The target is the large ribosomal subunit protein eL22 from Opisthokonta.

Target sequence: MAPRVPRGKKLVQNFNIDISDPAGDKIIDPAAFEKFLHDRIKVQGQTGNLGDVVTITRNGTDSIAVATKGPFSKRYLKYLSKKFLKKNKVREYLRVIAVNKNTYKLKYFNISNQEEEAEE

Starting minibinder sequence: SEEEEENEEMYLKIKAKAQRYIRYAKANGLPGPPKELYEIIKEAEKAFKNIDFEKQRKELKEVRKELKKVVKKIRKAQ

Backbone model:
């Protein structure tokens, strides 16, 4: 039996994507990220039509909040965040880390002696 | 245009690389490199404001070369 929401109970989830580092550094635009998520999140197999099921809000330059009604995968947000970083040409500098049950953070990769930026 | 996209990509990568090293230097208590890295970011922003995409590209390439020199200093200081 697959886990599911009990009858008569509404599943509400509140996810957060902490973007404070790259947004504060003006590497990514919070409004562009919000729009990207709005345009790419699928509800009932369709993008761009979130209705009341998914609500996306910005908290200044610090984070993007994603409130959902019903089943929604936290890992889907990780996937979309990585896609946005790639579209923004900075994927090799930033990783998407789970910092708690409902929160991801965009962090810079640590420096290593064996790692250079993809050189030229 | 393809030229605009290439220049923007170079610009964003310069800034992201510089910011990555700024955060590294701060986390490790390195006193010198953050100042030079902030100047690199300012020069990249100045270069990216040029309306002439050929001049913009030329200036961004110069900033990228300077960033490589600063990064080499940081890695040697370890």
């Amino acid at each position: 039996m697959a886990p599911r929401v009990p009858r008569g109970k509404k599943l509400v989830q509140n996810f957060n994507i902490d973007i404070s580092d790259p947004a504060g550094d003006k590497i990514i635009d919070p409004a562009a990220f919000e729009k990207f998520l709005h345009d790419r999140i699928k509800v009932q197999g369709q993008t761009g039509n979130l209705g009341d099921v998914v609500t996306i809000t910005r908290n200044g330059t610090d984070s993007i909040a994603v409130a959902t009604k019903g089943p929604f995968s936290k890992r889907y947000l990780k996937y979309l965040s990585k896609k946005f970083l790639k579209k923004n040409k900075v994927r090799e500098y930033l990783r998407v880390i789970a910092v708690n049950k409902n929160t991801y953070k965009l962090k810079y990769f640590n420096i290593s002696n064996q790692e250079e930026e993809a050189e030229e | 245009s393809e030229e605009e996209e290439e220049n923007e990509e170079m610009y964003l990568k310069i800034k992201a690389k510089a910011q990555r090293y700024i955060r590294y230097a701060k986390a490790n208590g390195l006193p010198g490199p953050p100042k030079e890295l902030y100047e690199i970011i300012k020069e990249a922003e100045k270069a990216f404001k040029n309306i002439d995409f050929e001049k913009q590209r030329k200036e961004l390439k110069e900033v990228r070369k300077e960033l490589k020199k600063v990064v080499k200093k940081i890695r040697k200081a370890q």

All structures and changes in binding described here are predictions from a computational model, not measurements.

The first design changes Lys13 to Glu in helix 1 of the binder, and it comes out far behind the starting sequence in the prediction. Lys13 lies against the target's Lys89 and Tyr93 and forms a salt bridge with its Glu92. With glutamate there, the model cannot place the binder reliably. The likely cause is the reversal of charge, which sets one carboxylate beside another. The starting sequence remains the working design, the best so far and the basis for the next substitution.

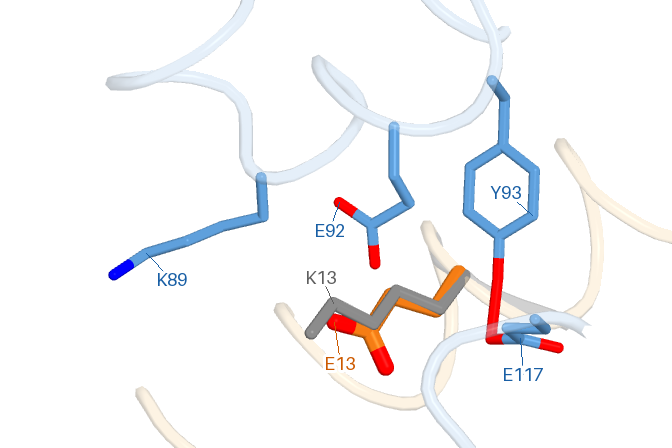
Lys13 to Glu, laid onto the earlier design's pose near target Lys89, Glu92 and Tyr93, with the old side chain in gray, the new one in orange and the target's residues in blue. Throughout, dashed lines are the polar contacts of just the one model drawn; only those that persist from model to model count as bonds in the text.

The next design combines Leu12 to Ser with Arg23 to Asn, both in helix 1. The modelled interaction gets much weaker. Leu12 only grazes the target's Ile27, Asn88 and Val90, whereas Arg23 forms salt bridges with target Asp21 and Asp25, hydrogen bonds to the Asp21 backbone and rests against Tyr108. The variant has no dependable docked structure. A short, neutral asparagine cannot form those salt bridges, which makes it the more obvious suspect, but the two effects cannot be separated. Neither substitution is kept.

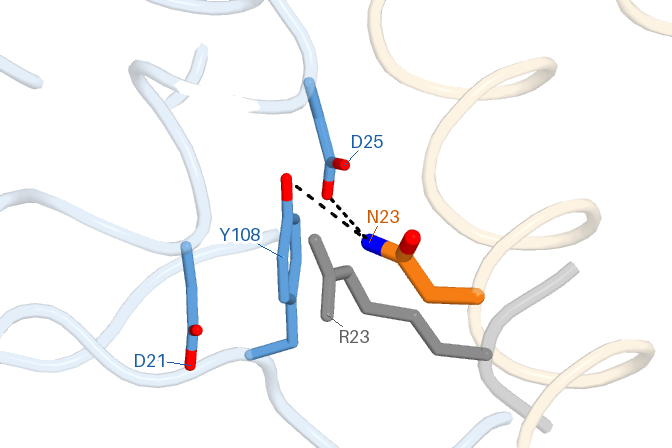
Arg23 to Asn, shown with target Asp21, Asp25 and Tyr108.

Changing Lys15 to Asp together with Gln19 to Asn has a strongly negative predicted effect. These residues sit one turn apart on helix 1. Lys15 hydrogen bonds to the backbone of the target's Lys26 and touches its Ile27, while Gln19 lies against target Asp25 and Tyr108. The model finds no convincing arrangement for the new complex. Both replacements are shorter, and the aspartate brings negative charge toward the neighborhood of target Asp25, so lost reach and repulsion may each contribute. The working design is unchanged.

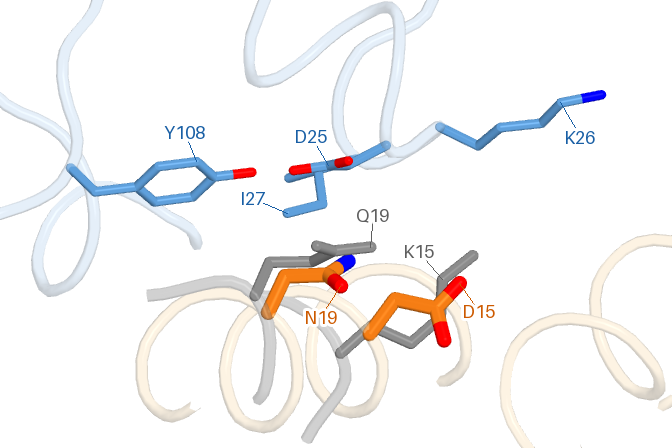
Lys15 to Asp and Gln19 to Asn, shown with target Asp25, Lys26, Ile27 and Tyr108.

In helix 3 of the binder, Arg75 to Phe leaves the design far behind in the prediction. The arginine donates a hydrogen bond to the backbone of the target's Ser112 and contacts Glu116, in the acidic tail at the target's C terminus. With phenylalanine, the binder's placement becomes uncertain. An aromatic ring offers neither a comparable hydrogen bond donor nor a positive charge, and so is probably a poor partner for this polar stretch. Arg75 stays.

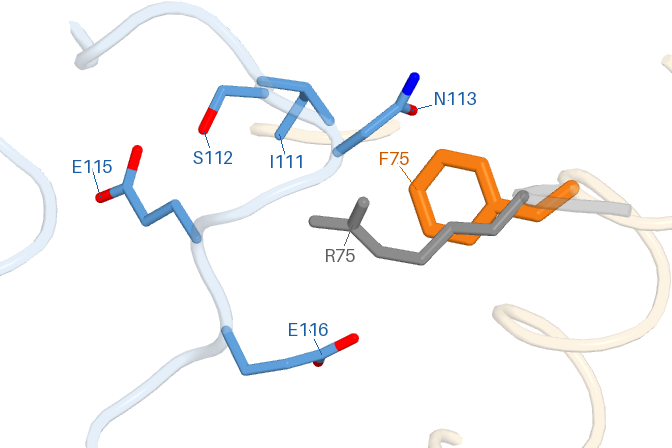
Arg75 to Phe, laid onto the earlier design's pose near target Ser112, Asn113, Glu115 and Glu116.

Arg23 to Glu, made on its own, greatly weakens the modelled interaction. The salt bridges to target Asp21 and Asp25 depend on a positive side chain, and glutamate would put a negative one beside both aspartates. Again no reliable complex emerges. This design shows that a change at position 23 alone can undo the predicted interface. It fits the idea that the site needs a cation, although it does not settle how much of the earlier loss is due to asparagine. The arginine is retained.

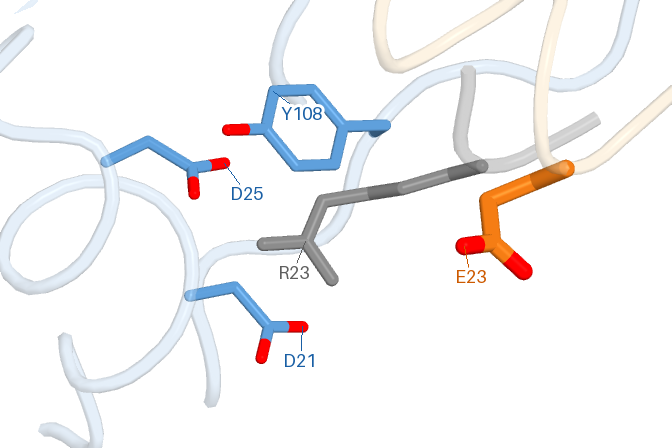
Arg23 to Glu, shown with target Asp21, Asp25 and Tyr108.

A design carrying Glu9 to Thr and Tyr24 to His comes out ahead in the prediction. Both positions are in helix 1, and both keep their partners: threonine touches the target's Lys89 as glutamate does, and histidine meets the target's Ile111 as tyrosine does. Elsewhere, binder Lys17 picks up a contact with target Glu119. Removing a negative charge might suit a target with an acidic tail, but the contacts give no clear explanation, and neither substitution can be credited alone. Both enter the working design.

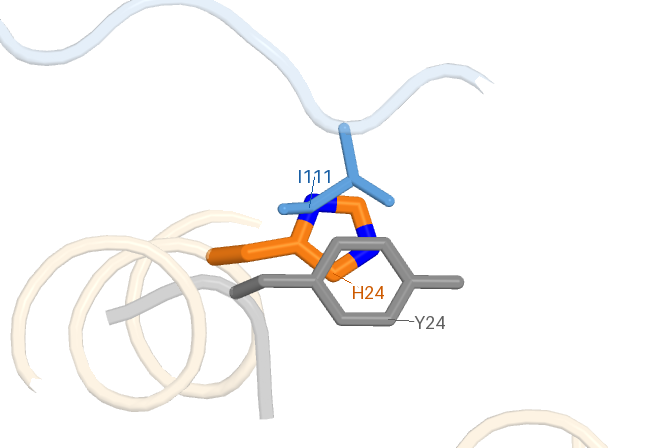
Tyr24 to His, shown with target Ile111.

With Gln19 to Phe, the predicted effect is positive. The helix 1 glutamine contacts target Asp25 and Tyr108; phenylalanine keeps these partners and also reaches target Ile27. A broad, nonpolar ring plausibly covers the surface between an isoleucine and a tyrosine better than a polar amide can. The contact between binder Lys17 and target Glu119 disappears, so the advantage evidently does not depend on it. Phe19 is carried forward.

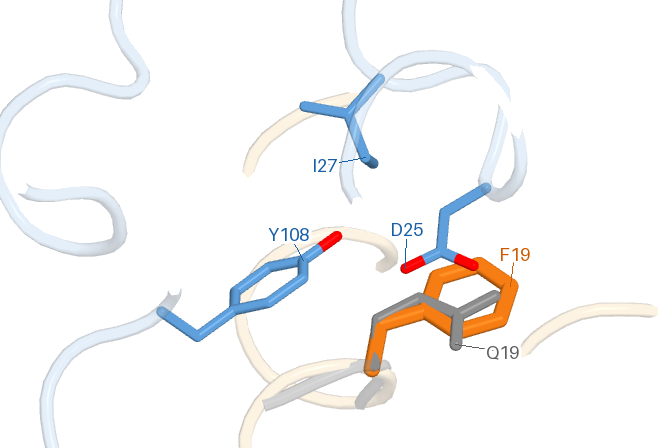
Gln19 to Phe, shown with target Asp25, Ile27 and Tyr108.

Lys68 to Glu, in helix 3, leaves the modelled interaction essentially unchanged. Neither side chain makes a lasting contact with the target. The same charge reversal that is so costly at position 13 makes little difference here, which suggests that where a charge sits matters more than the binder's net charge. The working design keeps Lys68.

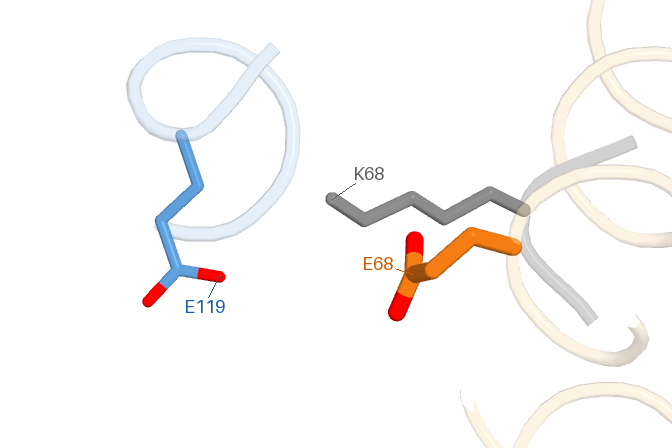
Lys68 to Glu, shown with target Glu119.

When Thr9 to Tyr in helix 1 is paired with Arg75 to Leu in helix 3, the design falls far behind in the prediction. Tyrosine keeps the contact with target Lys89 and extends to Asn88. In the working design, Arg75 hydrogen bonds to the backbone of target Ser112 and Asn113 and lies against Asn113 and Glu116, but leucine has no persistent hold on the target. The salt bridge from binder Lys13 to target Glu92 is lost as well. The result agrees with the earlier phenylalanine design in suggesting that position 75 suits a long, charged hydrogen bond donor, though Tyr9 may share the responsibility. Both substitutions are discarded.

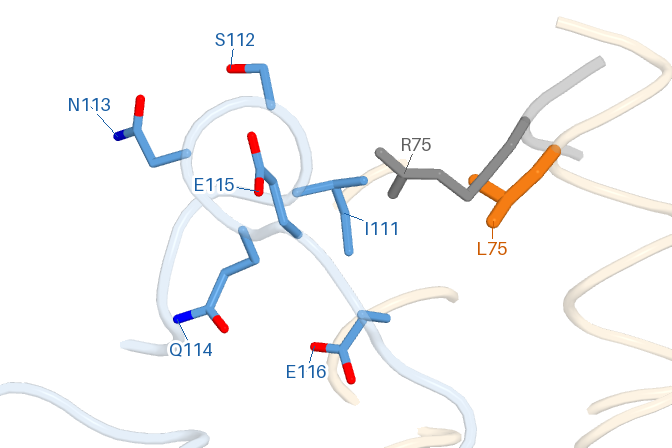
Arg75 to Leu, shown with the target segment from Ile111 to Glu116.

The modelled interaction gets stronger with Lys15 to Arg. In the current working design, this helix 1 lysine touches only the target's Ile27. Arginine keeps that contact, lies along target Lys26 and donates a hydrogen bond to the backbone of target Asp25. The charge is the same, so the gain probably comes from the longer reach and the flat guanidinium group, which can both cover surface and engage a backbone carbonyl. Arg15 joins the working design.

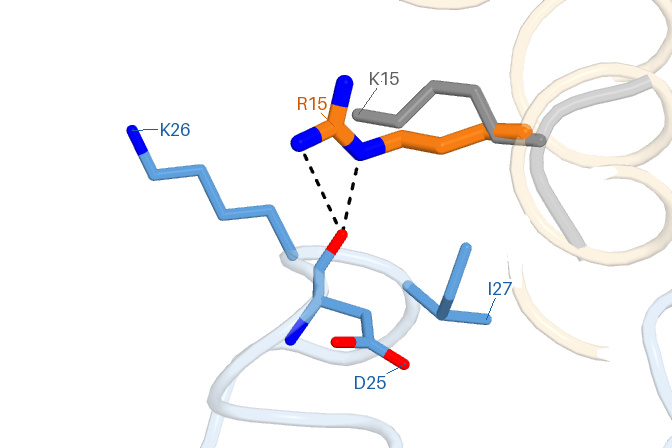
Lys15 to Arg, shown with target Asp25, Lys26 and Ile27.

Phe19 to Leu and His24 to Asn, made together in helix 1, have a negative predicted effect. Phe19 now contacts target Asp25 and Tyr108, and leucine touches these and Ile27 too. Asparagine stays against target Ile111, as histidine does, and adds a hydrogen bond to its backbone. Meanwhile, binder Arg15 loses contact with target Lys26. The new contacts do not account for the decline, a reminder that an added hydrogen bond does not guarantee a better design. The loss of ring surface at either position may matter, and Phe19 and His24 both remain.

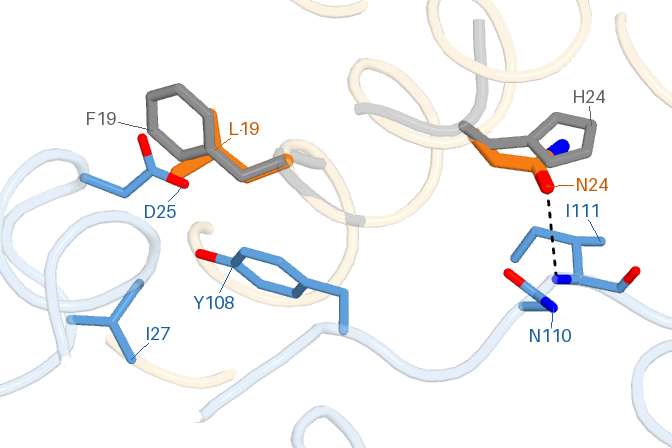
Phe19 to Leu and His24 to Asn, shown with target Asp25, Ile27, Tyr108 and Ile111.

Replacing binder Arg20, in the substitution Arg20 to Tyr, makes the modelled interaction much weaker. From the middle of helix 1, the arginine lies against target Tyr108, Phe109 and Ile111, hydrogen bonds to the backbone of Phe109 and Asn110, and forms a salt bridge with Glu116. Tyrosine retains only the contacts with Tyr108 and Phe109, and the binder's neighboring Phe19 also parts from target Tyr108. The site appears to need arginine's combination of length, hydrogen bond donors and charge, which a phenol ring cannot supply. The substitution is dropped.

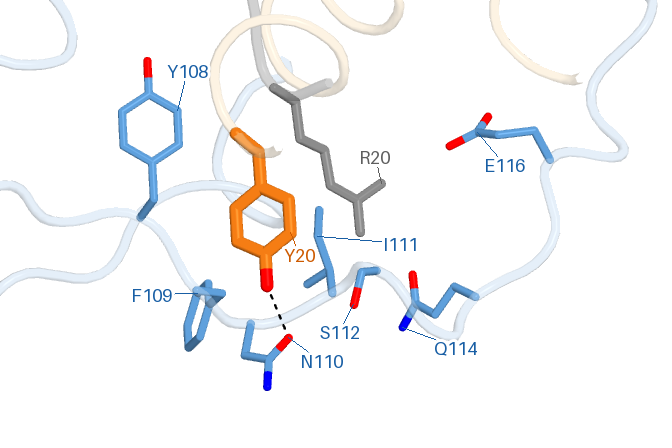
Arg20 to Tyr, shown with target Tyr108, Phe109, Asn110, Ile111 and Glu116.

Leu12 to Val finishes about level with the working design in the prediction. The helix 1 leucine only brushes target Lys26, Ile27, Asn88 and Val90, while valine makes a definite contact with Ile27. At the same time, binder Arg15 loses its contacts with target Lys26 and Ile27, and binder Phe19 loses target Tyr108. A local gain may be offset by these nearby losses. Position 12 tolerates a smaller hydrophobic residue, but Leu12 is kept.

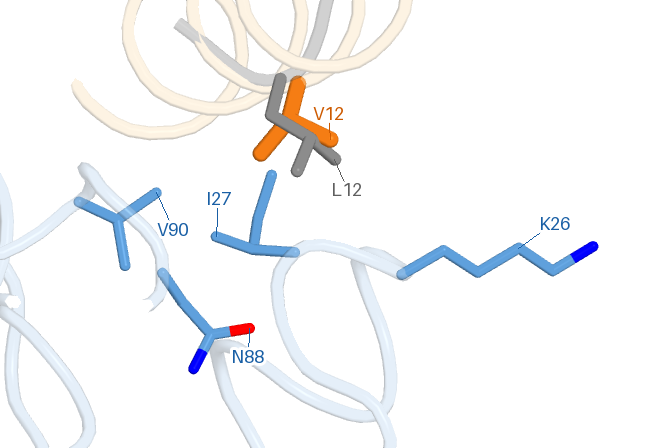
Leu12 to Val, shown with target Lys26, Ile27, Asn88 and Val90.

For Arg20 to Trp in helix 1, combined with Arg64 to His in helix 3, the predicted effect is strongly negative. Position 64 has no sustained target contact with either residue. Tryptophan spreads over target Tyr93, Tyr108, Asn110 and Ile111 and preserves the hydrogen bond to the Phe109 backbone. However, arginine's hydrogen bond to target Asn110 and salt bridge to Glu116 are gone, and binder Phe19 again loses target Tyr108. An indirect effect of His64 cannot be excluded, but the resemblance to the tyrosine design suggests that aromatic bulk does not replace the polar interactions of Arg20. Neither change is adopted.

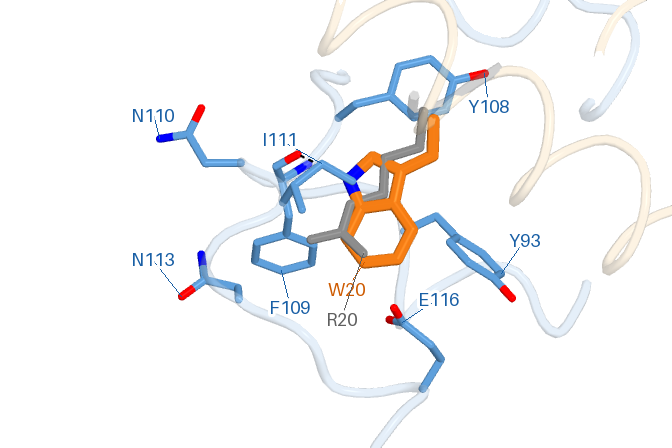
Arg20 to Trp, shown with target Tyr93, Tyr108, Phe109, Asn110, Ile111 and Glu116.

The helix 1 pair Lys13 to Gln and Ala27 to Arg produces no appreciable change in the modelled interaction. Glutamine gives up lysine's salt bridge with target Glu92, but stays against Tyr93 and hydrogen bonds to the backbone of Lys89. Arginine reaches from a position where alanine has no regular contact and hydrogen bonds to target Asn110. Both changes could be neutral, or a gain could mask a loss. The working design stays as it is.

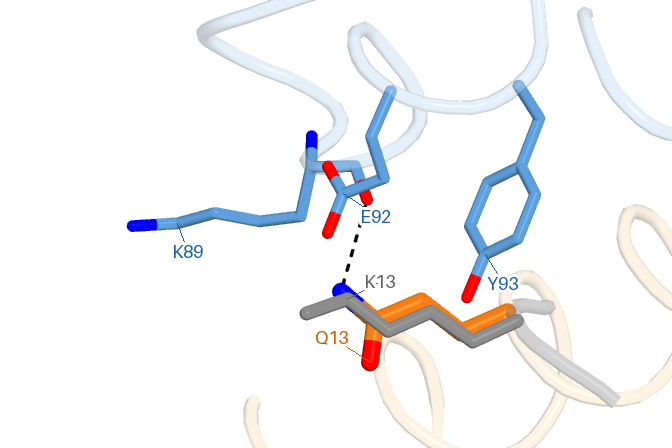
Lys13 to Gln, shown with target Lys89, Glu92 and Tyr93.

Lys17 to Arg is neutral in its predicted effect. Either side chain extends from helix 1 to lie against target Tyr93, and the salt bridge simply moves from target Glu116 to Glu119. The acidic tail offers several carboxylates, so exchanging one for another probably gains little. Lys17 is retained.

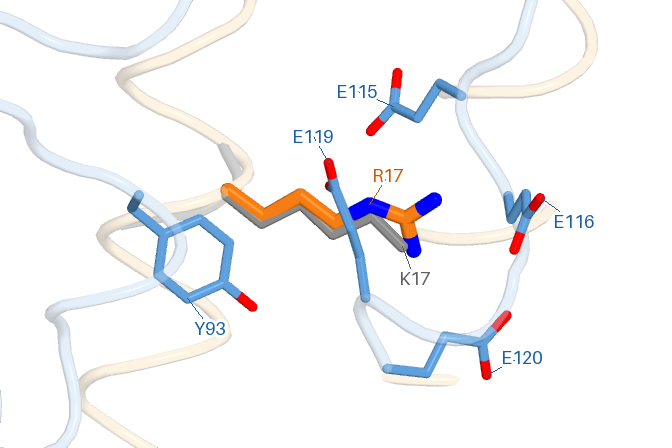
Lys17 to Arg, shown with target Tyr93, Glu115, Glu116, Glu119 and Glu120.

Ala27 to Arg by itself comes out neither ahead nor behind in the prediction. The arginine again makes a hydrogen bond to target Asn110 that alanine cannot, and binder Lys17 gains a contact with target Glu119. A polar contact at the edge of an interface often does little more than replace one with water, which may be the case here. This result also suggests that Arg27 hides no substantial cost of Gln13 in the earlier pair. Ala27 stays.

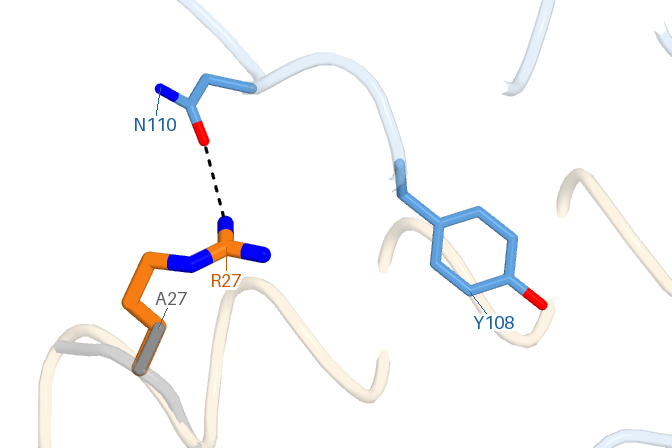
Ala27 to Arg, shown with target Tyr108 and Asn110.

Combining Lys13 to Gln in helix 1 with Lys76 to Arg in helix 3 leaves the modelled interaction about as strong as before. Neither residue at position 76 engages the target consistently. Gln13 once more keeps the contact with target Tyr93 and trades the Glu92 salt bridge for a hydrogen bond to the Lys89 backbone. The salt bridge therefore seems replaceable, and the large loss with Glu13 more likely reflects the added negative charge than the missing positive one. Neither substitution is carried forward.

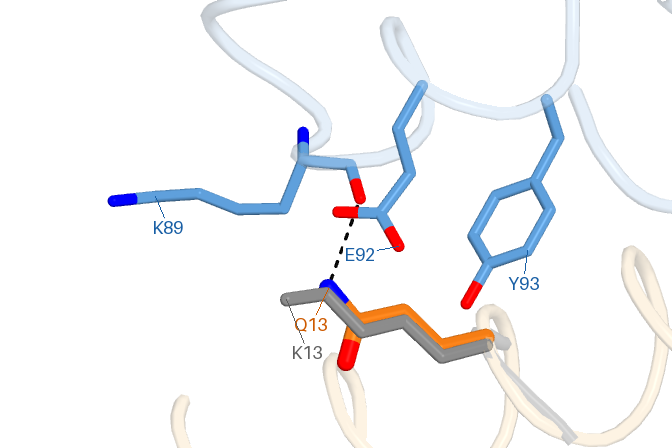
Lys13 to Gln, shown with target Lys89, Glu92 and Tyr93.

The best design overall carries Glu9 to Thr, Lys15 to Arg, Gln19 to Phe and Tyr24 to His. It comes out far ahead of the starting sequence in the prediction, and its interface is modelled with confidence.

Final sequence: SEEEEENETMYLKIRAKAFRYIRHAKANGLPGPPKELYEIIKEAEKAFKNIDFEKQRKELKEVRKELKKVVKKIRKAQ

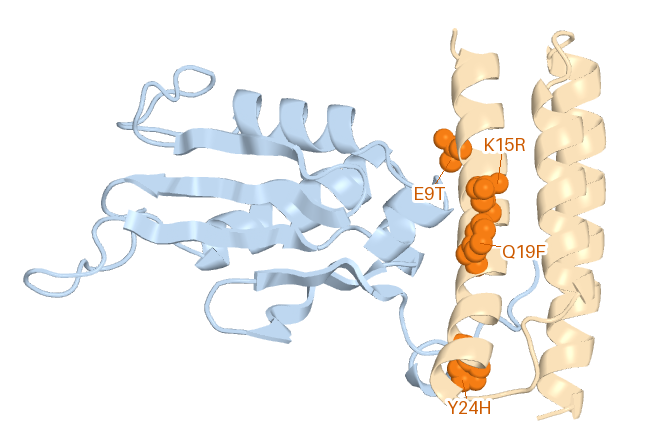
The whole final complex, with the target in pale blue, the binder in pale orange and the side chains that differ from the start as orange spheres.

Against eL22, the predictions favor a helix that presents long, positive side chains to acidic residues and exposed backbone, with nonpolar contacts between them. Binder Arg20 engages the target from Tyr108 to Ile111 and pairs with Glu116, Arg23 bridges target Asp21 and Asp25, and Arg75 reaches from helix 3 to the acidic tail, pairing with Glu117 in the final model. Arginine is also preferred at position 15, against the target's Asp25 to Ile27 segment, and phenylalanine at position 19, beside target Tyr108. Binder Ala16 sits against target Ile27 and Tyr93, and Tyr21 against target Ile111, though neither is varied here. Thr9 and His24 are favored as a pair.

The predictions allow lysine or glutamine at binder position 13, lysine or arginine at 17, and leucine or valine at 12, while the changes at 27, 68 and 76 bring no benefit. They argue against acidic residues at 13 and 23, shortening 15 and 19 together, aromatic replacements at 20 and hydrophobic ones at 75. Above all, they favor preserving the arginines at 20, 23 and 75, since extra contacts elsewhere do not make up for their loss in these designs.